Researcher: The target is an RNA-binding S4 domain-containing protein, with this sequence: MAEHEGSVRVDVWIWSVRLAKTRSLAAAACKAGHVRVNGERAKPAQTLKPGDEVRVREEGYERVVEVRKLIRKRVGAPVAAECLIDNSPPRPPRELTAPVFERDRGAGRPTKRERRDLDQLRRR

The starting design is an 84-residue minibinder: NHDEEELQRALRGLSPQQQRKLRVYWRAMRHQTREARLARREGYPEYLEAVLARMRMLIRRMAEAGVASPRFLRRFRRLVRSLQ

Computed backbone of the complex, before any changes:
Amino acid sequence: MAEHEGSVRVDVWIWSVRLAKTRSLAAAACKAGHVRVNGERAKPAQTLKPGDEVRVREEGYERVVEVRKLIRKRVGAPVAAECLIDNSPPRPPRELTAPVFERDRGAGRPTKRERRDLDQLRRR
Amino acid sequence: NHDEEELQRALRGLSPQQQRKLRVYWRAMRHQTREARLARREGYPEYLEAVLARMRMLIRRMAEAGVASPRFLRRFRRLVRSLQ
Repeated sequence: MAEHEGSVRVDVWIWSVRLAKTRSLAAAACKAGHVRVNGERAKPAQTLKPGDEVRVREEGYERVVEVRKLIRKRVGAPVAAECLIDNSPPRPPRELTAPVFERDRGAGRPTKRERRDLDQLRRR
Repeated sequence: NHDEEELQRALRGLSPQQQRKLRVYWRAMRHQTREARLARREGYPEYLEAVLARMRMLIRRMAEAGVASPRFLRRFRRLVRSLQ
């Protein structure tokens, strides 16, 4: 049964709404700095409120959601979708997460510096 | 900076709940703006259009939530237009 009152830890919540596969992976993501709440790195035990922004970083992609309902049990995907507002950007094409050859610029593969500049632009 | 000052002005007069909503949309818009600029610079028009559509939806959500002034929303609409 989904809960709508009180507080829920961010690691429990991201697992509950299927943003993390297991409770352990959710806690690990927080400890690794891959989870932010309202722009700040979140500890696993940090509690959430409706309206909080939760970001979960993956390689080359970041999920961005707003908390609608506080739940502490893992639910199916349709129910999970009702517990959040999904503000995530579209997934970028593979060419933007891979070396530049897919863009056919004639310059060949980007250097490590050029690749870092692309990553930095996305994060700024 | 200018973006932070602008956000602080927009937050004035909002309840704490409204402020949380505006901050959510503000951060989402900033992220998508970066992706739109990348898509345009690197020549990915289909991705650019998907990002712009998402930005327009975020503007609609801000307007529907009542957390942003018309002037604030016009700034975002102008930004989207400039990226097309």

How does it sit on the target?

Modeller: All the structures and outcomes here come from computation, and none from experiment. The binder uses its second and third helices and the loop between them. On helix 2, Lys21, Val24 and Arg27 face glutamates on the target's strands. Much of the remaining interface follows the target from Ile85, through a proline-rich loop, to Leu96. This design is our first template, the design each variant is built on and compared with.

Researcher: In helix 2, binder Arg27 forms a salt bridge with target Glu53. What does Arg27Tyr do?

Modeller: Predicted affinity decreases sharply, and the variant has no reliable bound pose. Tyrosine cannot supply the charge pairing, which this template may depend on.

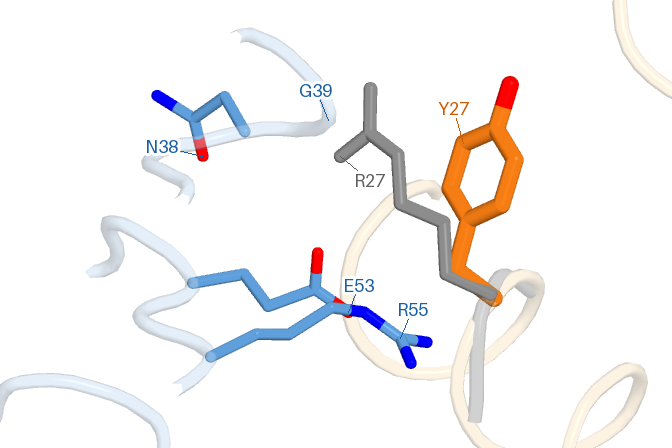
Arg27Tyr is overlaid on the template's pose near target Asn38, Gly39, Glu53 and Arg55, with the old side chain gray, the new one orange and target residues blue. Here and below, any dashes link polar atoms that lie close in one sampled model; the text follows the consensus of the predictions, so the two can differ.

Researcher: Tyr44, in the binder's loop, lies against target Pro93, Glu95 and Leu96. What about Tyr44Ile?

Modeller: The modelled interaction is about as strong as before, and the template keeps tyrosine. Isoleucine loses Glu95 but still covers Pro93 and Leu96, suggesting that the nonpolar contacts matter most here.

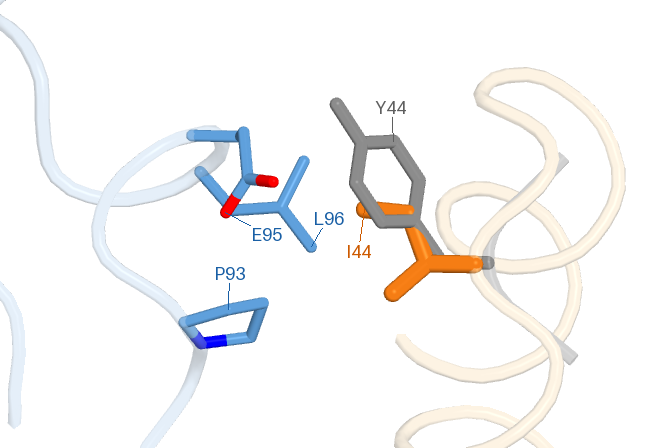
Tyr44Ile is shown with target Pro93, Glu95 and Leu96, the template overlaid on the variant's pose.

Researcher: And Arg27Leu, putting an aliphatic side chain in place of the partner of target Glu53?

Modeller: It comes out far behind in the prediction, with no dependable placement. Like tyrosine, leucine removes the salt bridge, which may be hard for the starting interface to spare.

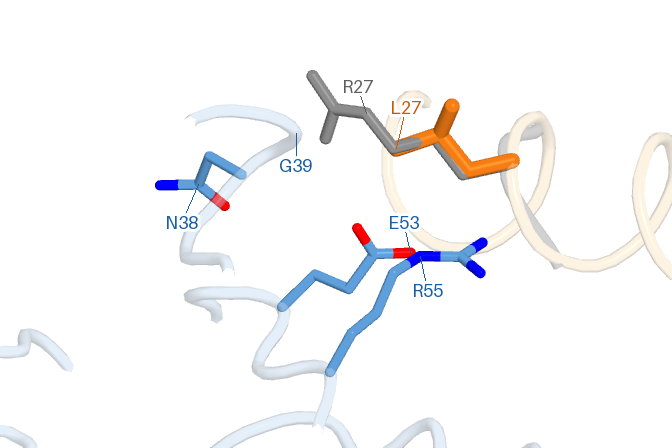
Arg27Leu is overlaid on the template's pose near target Asn38, Gly39, Glu53 and Arg55.

Researcher: Binder Arg61, in helix 3, rests on target Ile85 and hydrogen-bonds to Asn87 and the backbone of Asp86. How does Arg61His fare?

Modeller: It is computed to be unfavorable, and its position on the target is uncertain. The shorter, polar histidine may give up arginine's contacts without offering enough packing in return.

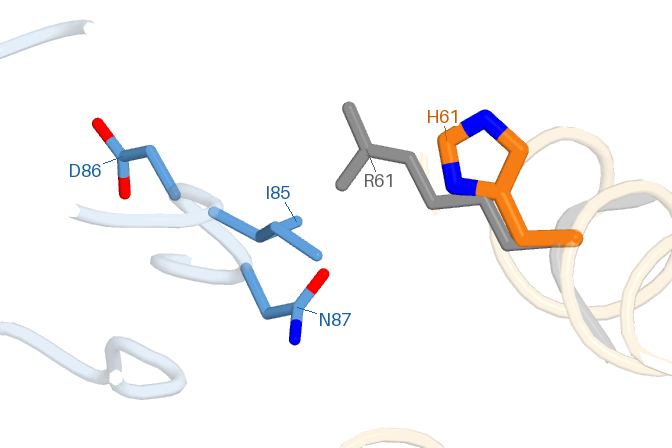
Arg61His is placed in the template's pose beside target Ile85, Asp86 and Asn87.

Researcher: Binder Glu35, in helix 2, only grazes target Pro92. What happens with Glu35Leu?

Modeller: The modelled interaction gets much weaker, and no clear pose emerges. So faint a contact doesn't explain that, although the glutamate's charge could matter with target Arg122 nearby.

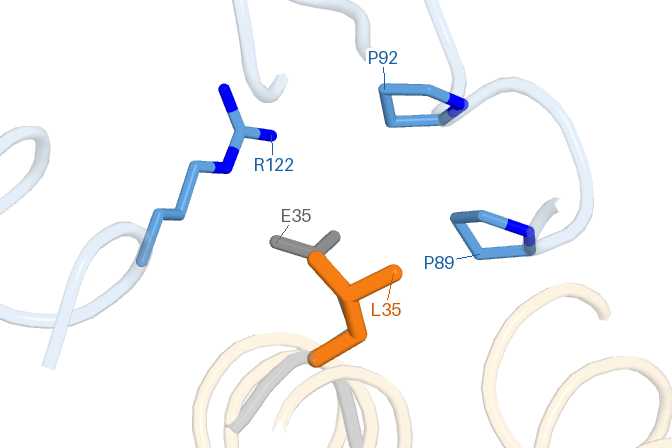
Glu35Leu is overlaid on the template's pose with target Pro89, Pro92 and Arg122.

Researcher: Lys21, on the binder's helix 2, makes a salt bridge to target Glu66. What follows from Lys21Tyr?

Modeller: It is predicted to impair binding severely, leaving no trustworthy arrangement of the complex. That acidic spot on the target's strand probably prefers a flexible, positive partner to a neutral ring.

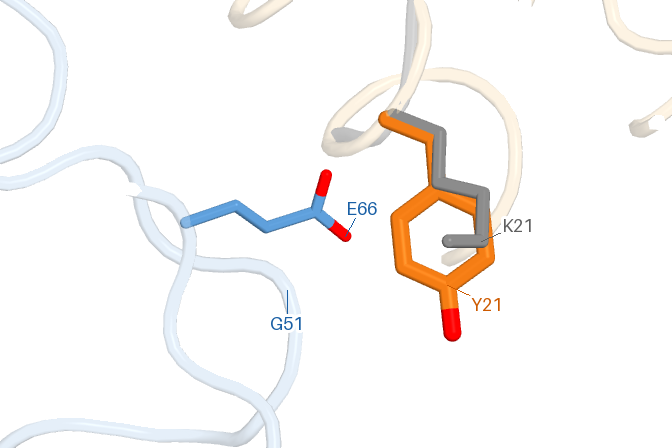
Lys21Tyr is placed in the template's pose near target Gly51 and Glu66.

Researcher: Back at binder Tyr44, over target Pro93, Glu95 and Leu96, what does Tyr44Asn give?

Modeller: A large decrease in predicted affinity, without a credible pose. Since isoleucine is tolerated, asparagine is likely too small and polar to cover the proline and leucine.

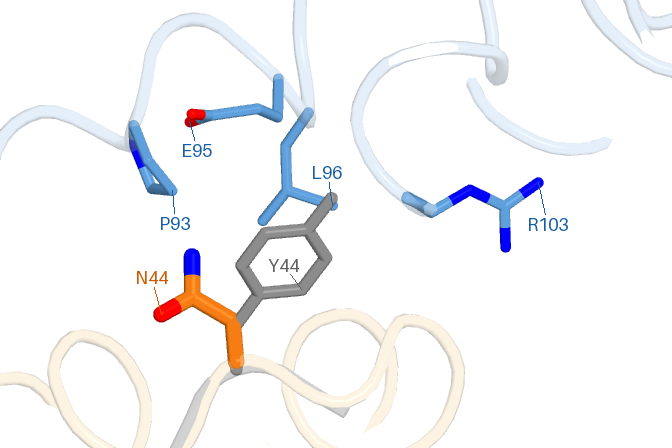
Tyr44Asn is overlaid on the template's pose with target Pro93, Glu95, Leu96 and Arg103.

Researcher: Binder Val51, in helix 3, has only a glancing contact with target Pro90. What about Val51Tyr?

Modeller: That is computed to be highly unfavorable, and the binder can't be placed with confidence. The contacts say little about why, but a bulky ring might crowd the target's loop.

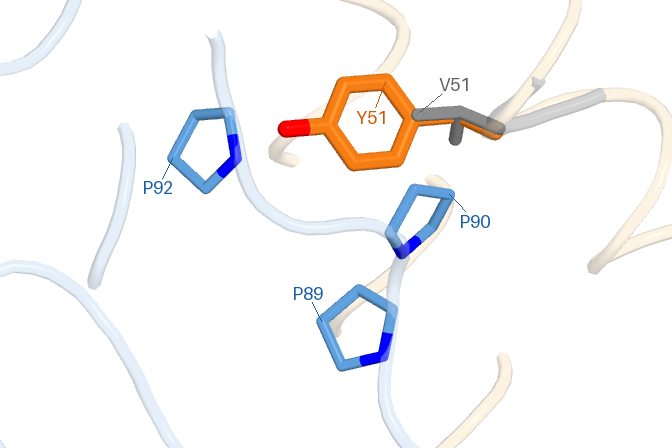
Val51Tyr is placed in the template's pose beside target Pro89, Pro90 and Pro92.

Researcher: On the same helix, binder Tyr47 nestles against target Pro90, Pro92, Pro93 and Leu96. How does Tyr47Ile compare?

Modeller: It falls far behind in the prediction and has no well-defined pose. Aromatic faces pack well against proline rings, and a short, branched side chain probably cannot span this patch.

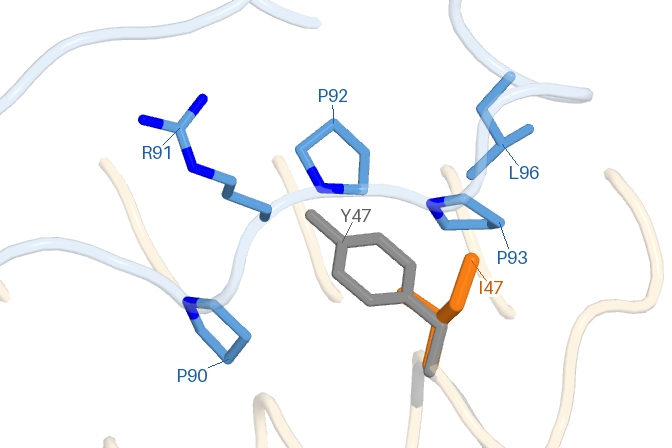
Tyr47Ile is overlaid on the template's pose with target Pro90, Arg91, Pro92, Pro93 and Leu96.

Researcher: Binder Glu42, in helix 2, leans on target Leu96. What is the effect of Glu42Asp?

Modeller: Predicted affinity decreases greatly, with no convincing bound arrangement. The charge is unchanged, so the cause may be aspartate's shorter reach or its poorer fit in a helix.

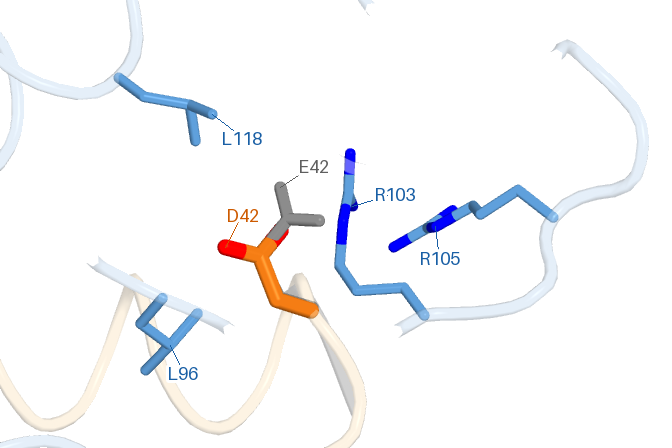
Glu42Asp is placed in the template's pose near target Leu96, Arg103, Arg105 and Leu118.

Researcher: And Tyr47Asp, where the binder's ring meets the target's prolines and Leu96?

Modeller: The modelled interaction gets far weaker, and the pose is unresolved. Aspartate removes the ring and brings a charge to a nonpolar surface, both plausibly costly. The starting design is still the template.

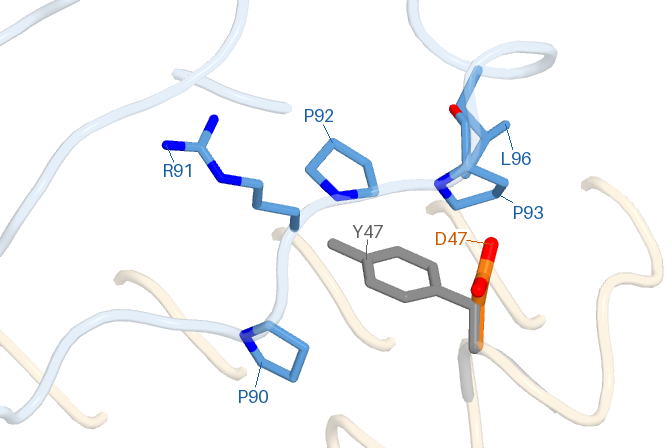
Tyr47Asp is overlaid on the template's pose with target Pro90, Arg91, Pro92, Pro93 and Leu96.

Researcher: Binder Arg54, in helix 3, hydrogen-bonds to the target backbone at Asp86 and Ser88 and touches Pro90. What does Arg54His do?

Modeller: Predicted affinity increases greatly, and this variant becomes the template. His54 hydrogen-bonds to the backbone of target Asn87 and lies against Asn87, Ser88, Pro89 and Pro90. The compact ring seems to fit the loop more closely than arginine, even though binder His31 and Gln32 lose contact with target Pro89.

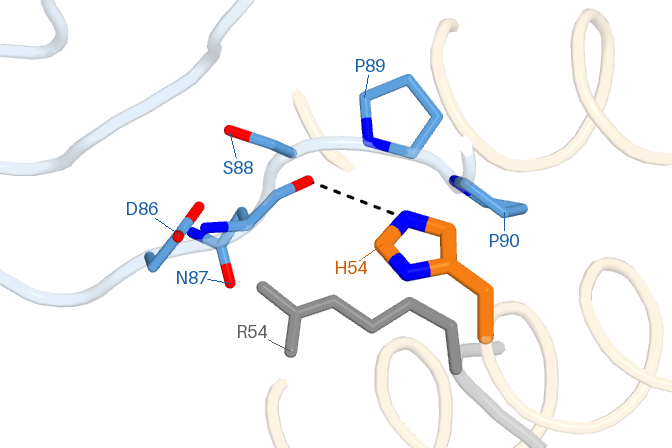
Arg54His is shown with target Asp86, Asn87, Ser88, Pro89 and Pro90.

Researcher: With His54 in place, binder Tyr47 still meets target Pro90, Pro92, Pro93 and Leu96. What about Tyr47Leu?

Modeller: It is predicted to impair binding heavily, and no reliable pose remains. Taken with isoleucine and aspartate, this suggests that the site needs tyrosine's broad, flat shape and that hydrophobicity alone is insufficient.

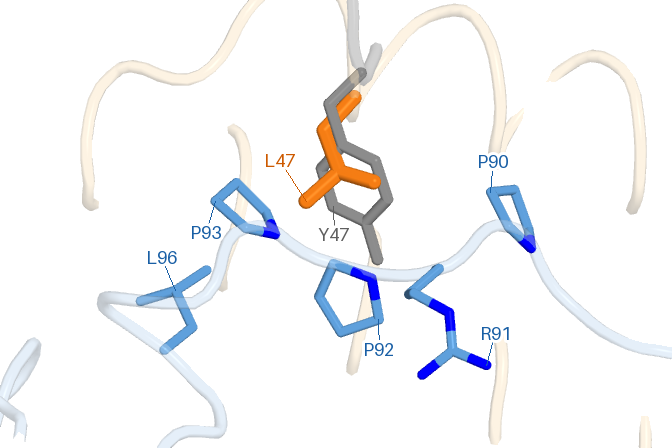
Tyr47Leu is shown with target Pro90, Arg91, Pro92, Pro93 and Leu96.

Researcher: In this template, binder Leu38 on helix 2 contacts target Leu96, Leu118 and Arg122. How does Leu38Ile fare?

Modeller: Predicted affinity is essentially unchanged, so leucine stays. Isoleucine keeps those partners and adds target Leu121, while binder Glu42 picks up target Leu96. Either isomer appears to cover this surface adequately, and extra contacts need not bring a gain.

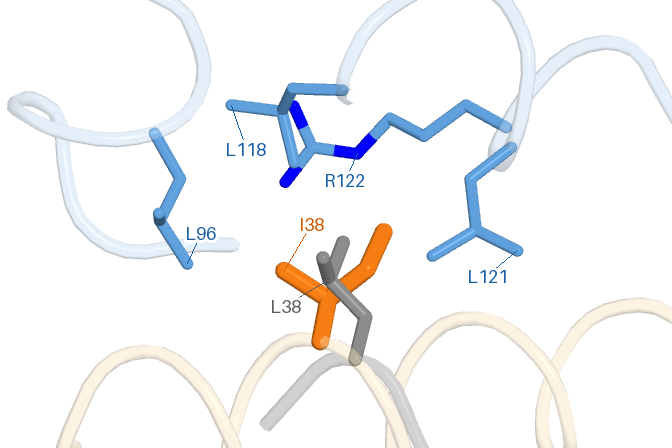
Leu38Ile is shown with target Leu96, Leu118, Leu121 and Arg122.

Researcher: Binder Ala28, also in helix 2, has no consistent contact with the target. What happens with Ala28Leu?

Modeller: It comes out far ahead in the prediction, making Ala28Leu/Arg54His the template. Leu28 reaches target Val64 on a strand and Pro89 in the loop, probably filling a nonpolar gap that alanine leaves open. Binder His31 and Gln32 regain Pro89, while binder His54 stops packing against target Asn87.

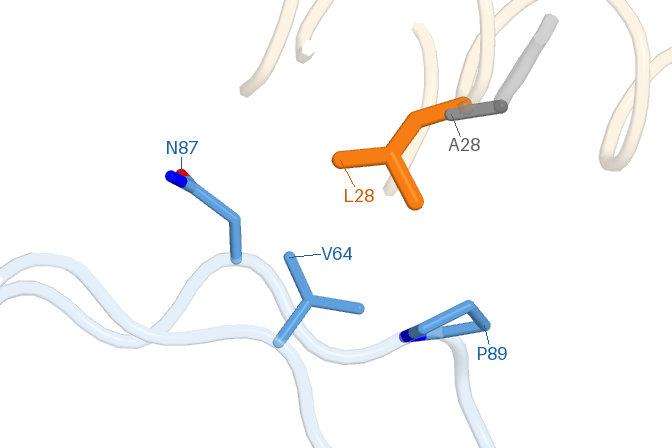
Ala28Leu is shown with target Val64, Asn87 and Pro89.

Researcher: What does Leu28Trp make of that contact with target Val64 and Pro89?

Modeller: The modelled interaction gets weaker, and the template keeps leucine. Tryptophan retains both partners and hydrogen-bonds to target Glu53, and binder Met57 meets target Asn87. However, binder His31 and Gln32 come away from Pro89, so the large ring may prop the helix off the loop.

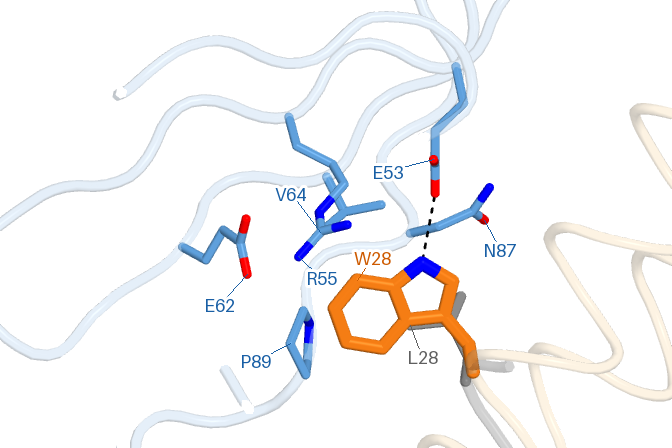
Leu28Trp is shown with target Glu53, Arg55, Glu62, Val64, Asn87 and Pro89.

Researcher: Binder Arg61 still touches target Ile85 and hydrogen-bonds to Asp86 and Asn87. What about Arg61Phe?

Modeller: It comes out about level in the prediction, and arginine stays. Phenylalanine keeps the Ile85 contact without the hydrogen bonds, and binder Leu58 loses target Asn87. Nonpolar packing may compensate in a way histidine's cannot, though that variant has a different template.

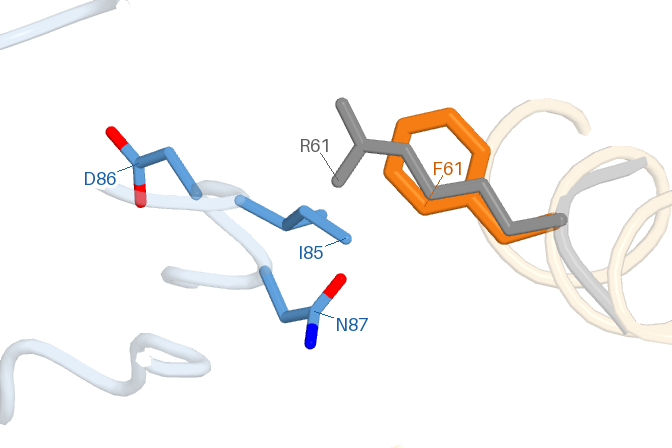
Arg61Phe is shown with target Ile85, Asp86 and Asn87.

Researcher: Binder Arg27 now pairs with target Glu62 and lies against the similarly charged target Arg55. What does Arg27Glu do?

Modeller: It is computed to be roughly neutral and isn't carried forward. Glu27 makes no lasting target contact, so losing the salt bridge may be offset by relieving the repulsion. The tyrosine and leucine variants belong to the starting template, which perhaps relies more on this position.

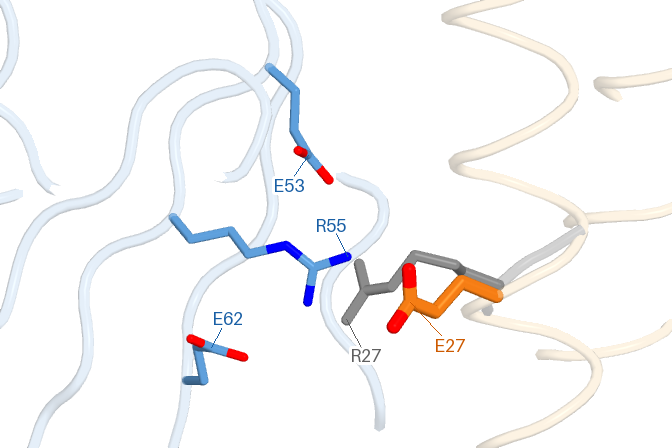
Arg27Glu is shown with target Glu53, Arg55 and Glu62.

Researcher: Binder Arg34, in helix 2, just brushes target Arg122. How does Arg34Pro compare?

Modeller: Predicted affinity decreases steeply, with no dependable pose. Proline lacks the backbone hydrogen-bond donor a helix needs, so it likely distorts the helix carrying much of the interface.

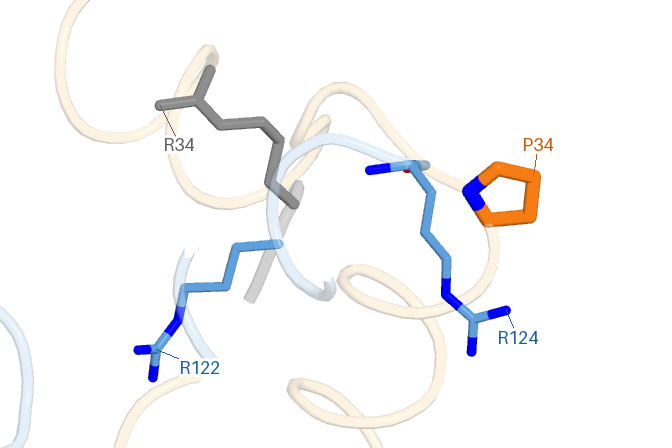
Arg34Pro is overlaid on the template's pose near target Arg122 and Arg124.

Researcher: Which design is best overall?

Modeller: Ala28Leu/Arg54His, which has a confidently modelled interface and is predicted to improve binding greatly over the start. Its sequence is: NHDEEELQRALRGLSPQQQRKLRVYWRLMRHQTREARLARREGYPEYLEAVLAHMRMLIRRMAEAGVASPRFLRRFRRLVRSLQ

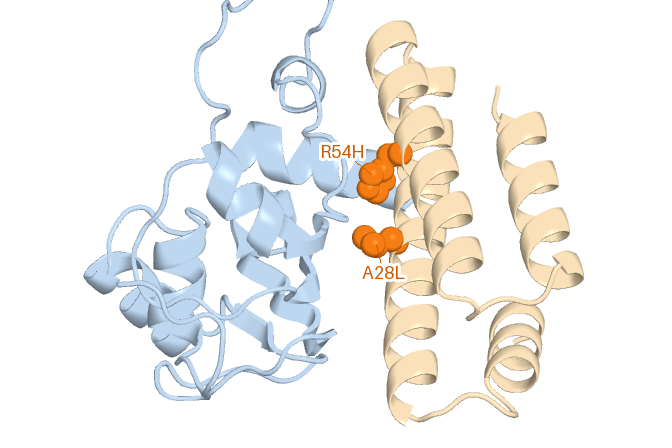
The whole final complex has the target in pale blue and the binder in pale orange, with the Ala28Leu and Arg54His side chains as orange spheres.

Researcher: What does this target want from a binder?

Modeller: The predictions favor a close fit along its proline-rich loop. On the binder, that means a medium-sized nonpolar Leu28 between target Val64 and Pro89, a compact His54 hydrogen-bonding to the loop's backbone, and an aromatic Tyr47 across the prolines. Around target Leu96, they favor tyrosine or isoleucine at binder position 44 and leucine or isoleucine at 38.

They also favor keeping binder Lys21 opposite target Glu66, along with binder Glu42 and Glu35, the latter forming a salt bridge with target Arg122 in the final model. Once Leu28 and His54 are present, binder position 61 accepts arginine or phenylalanine, and 27 arginine or glutamate. The changes to avoid, by these predictions, are bulky rings at 28 or 51, a small polar residue at 44, loss of the ring at 47, and proline within helix 2.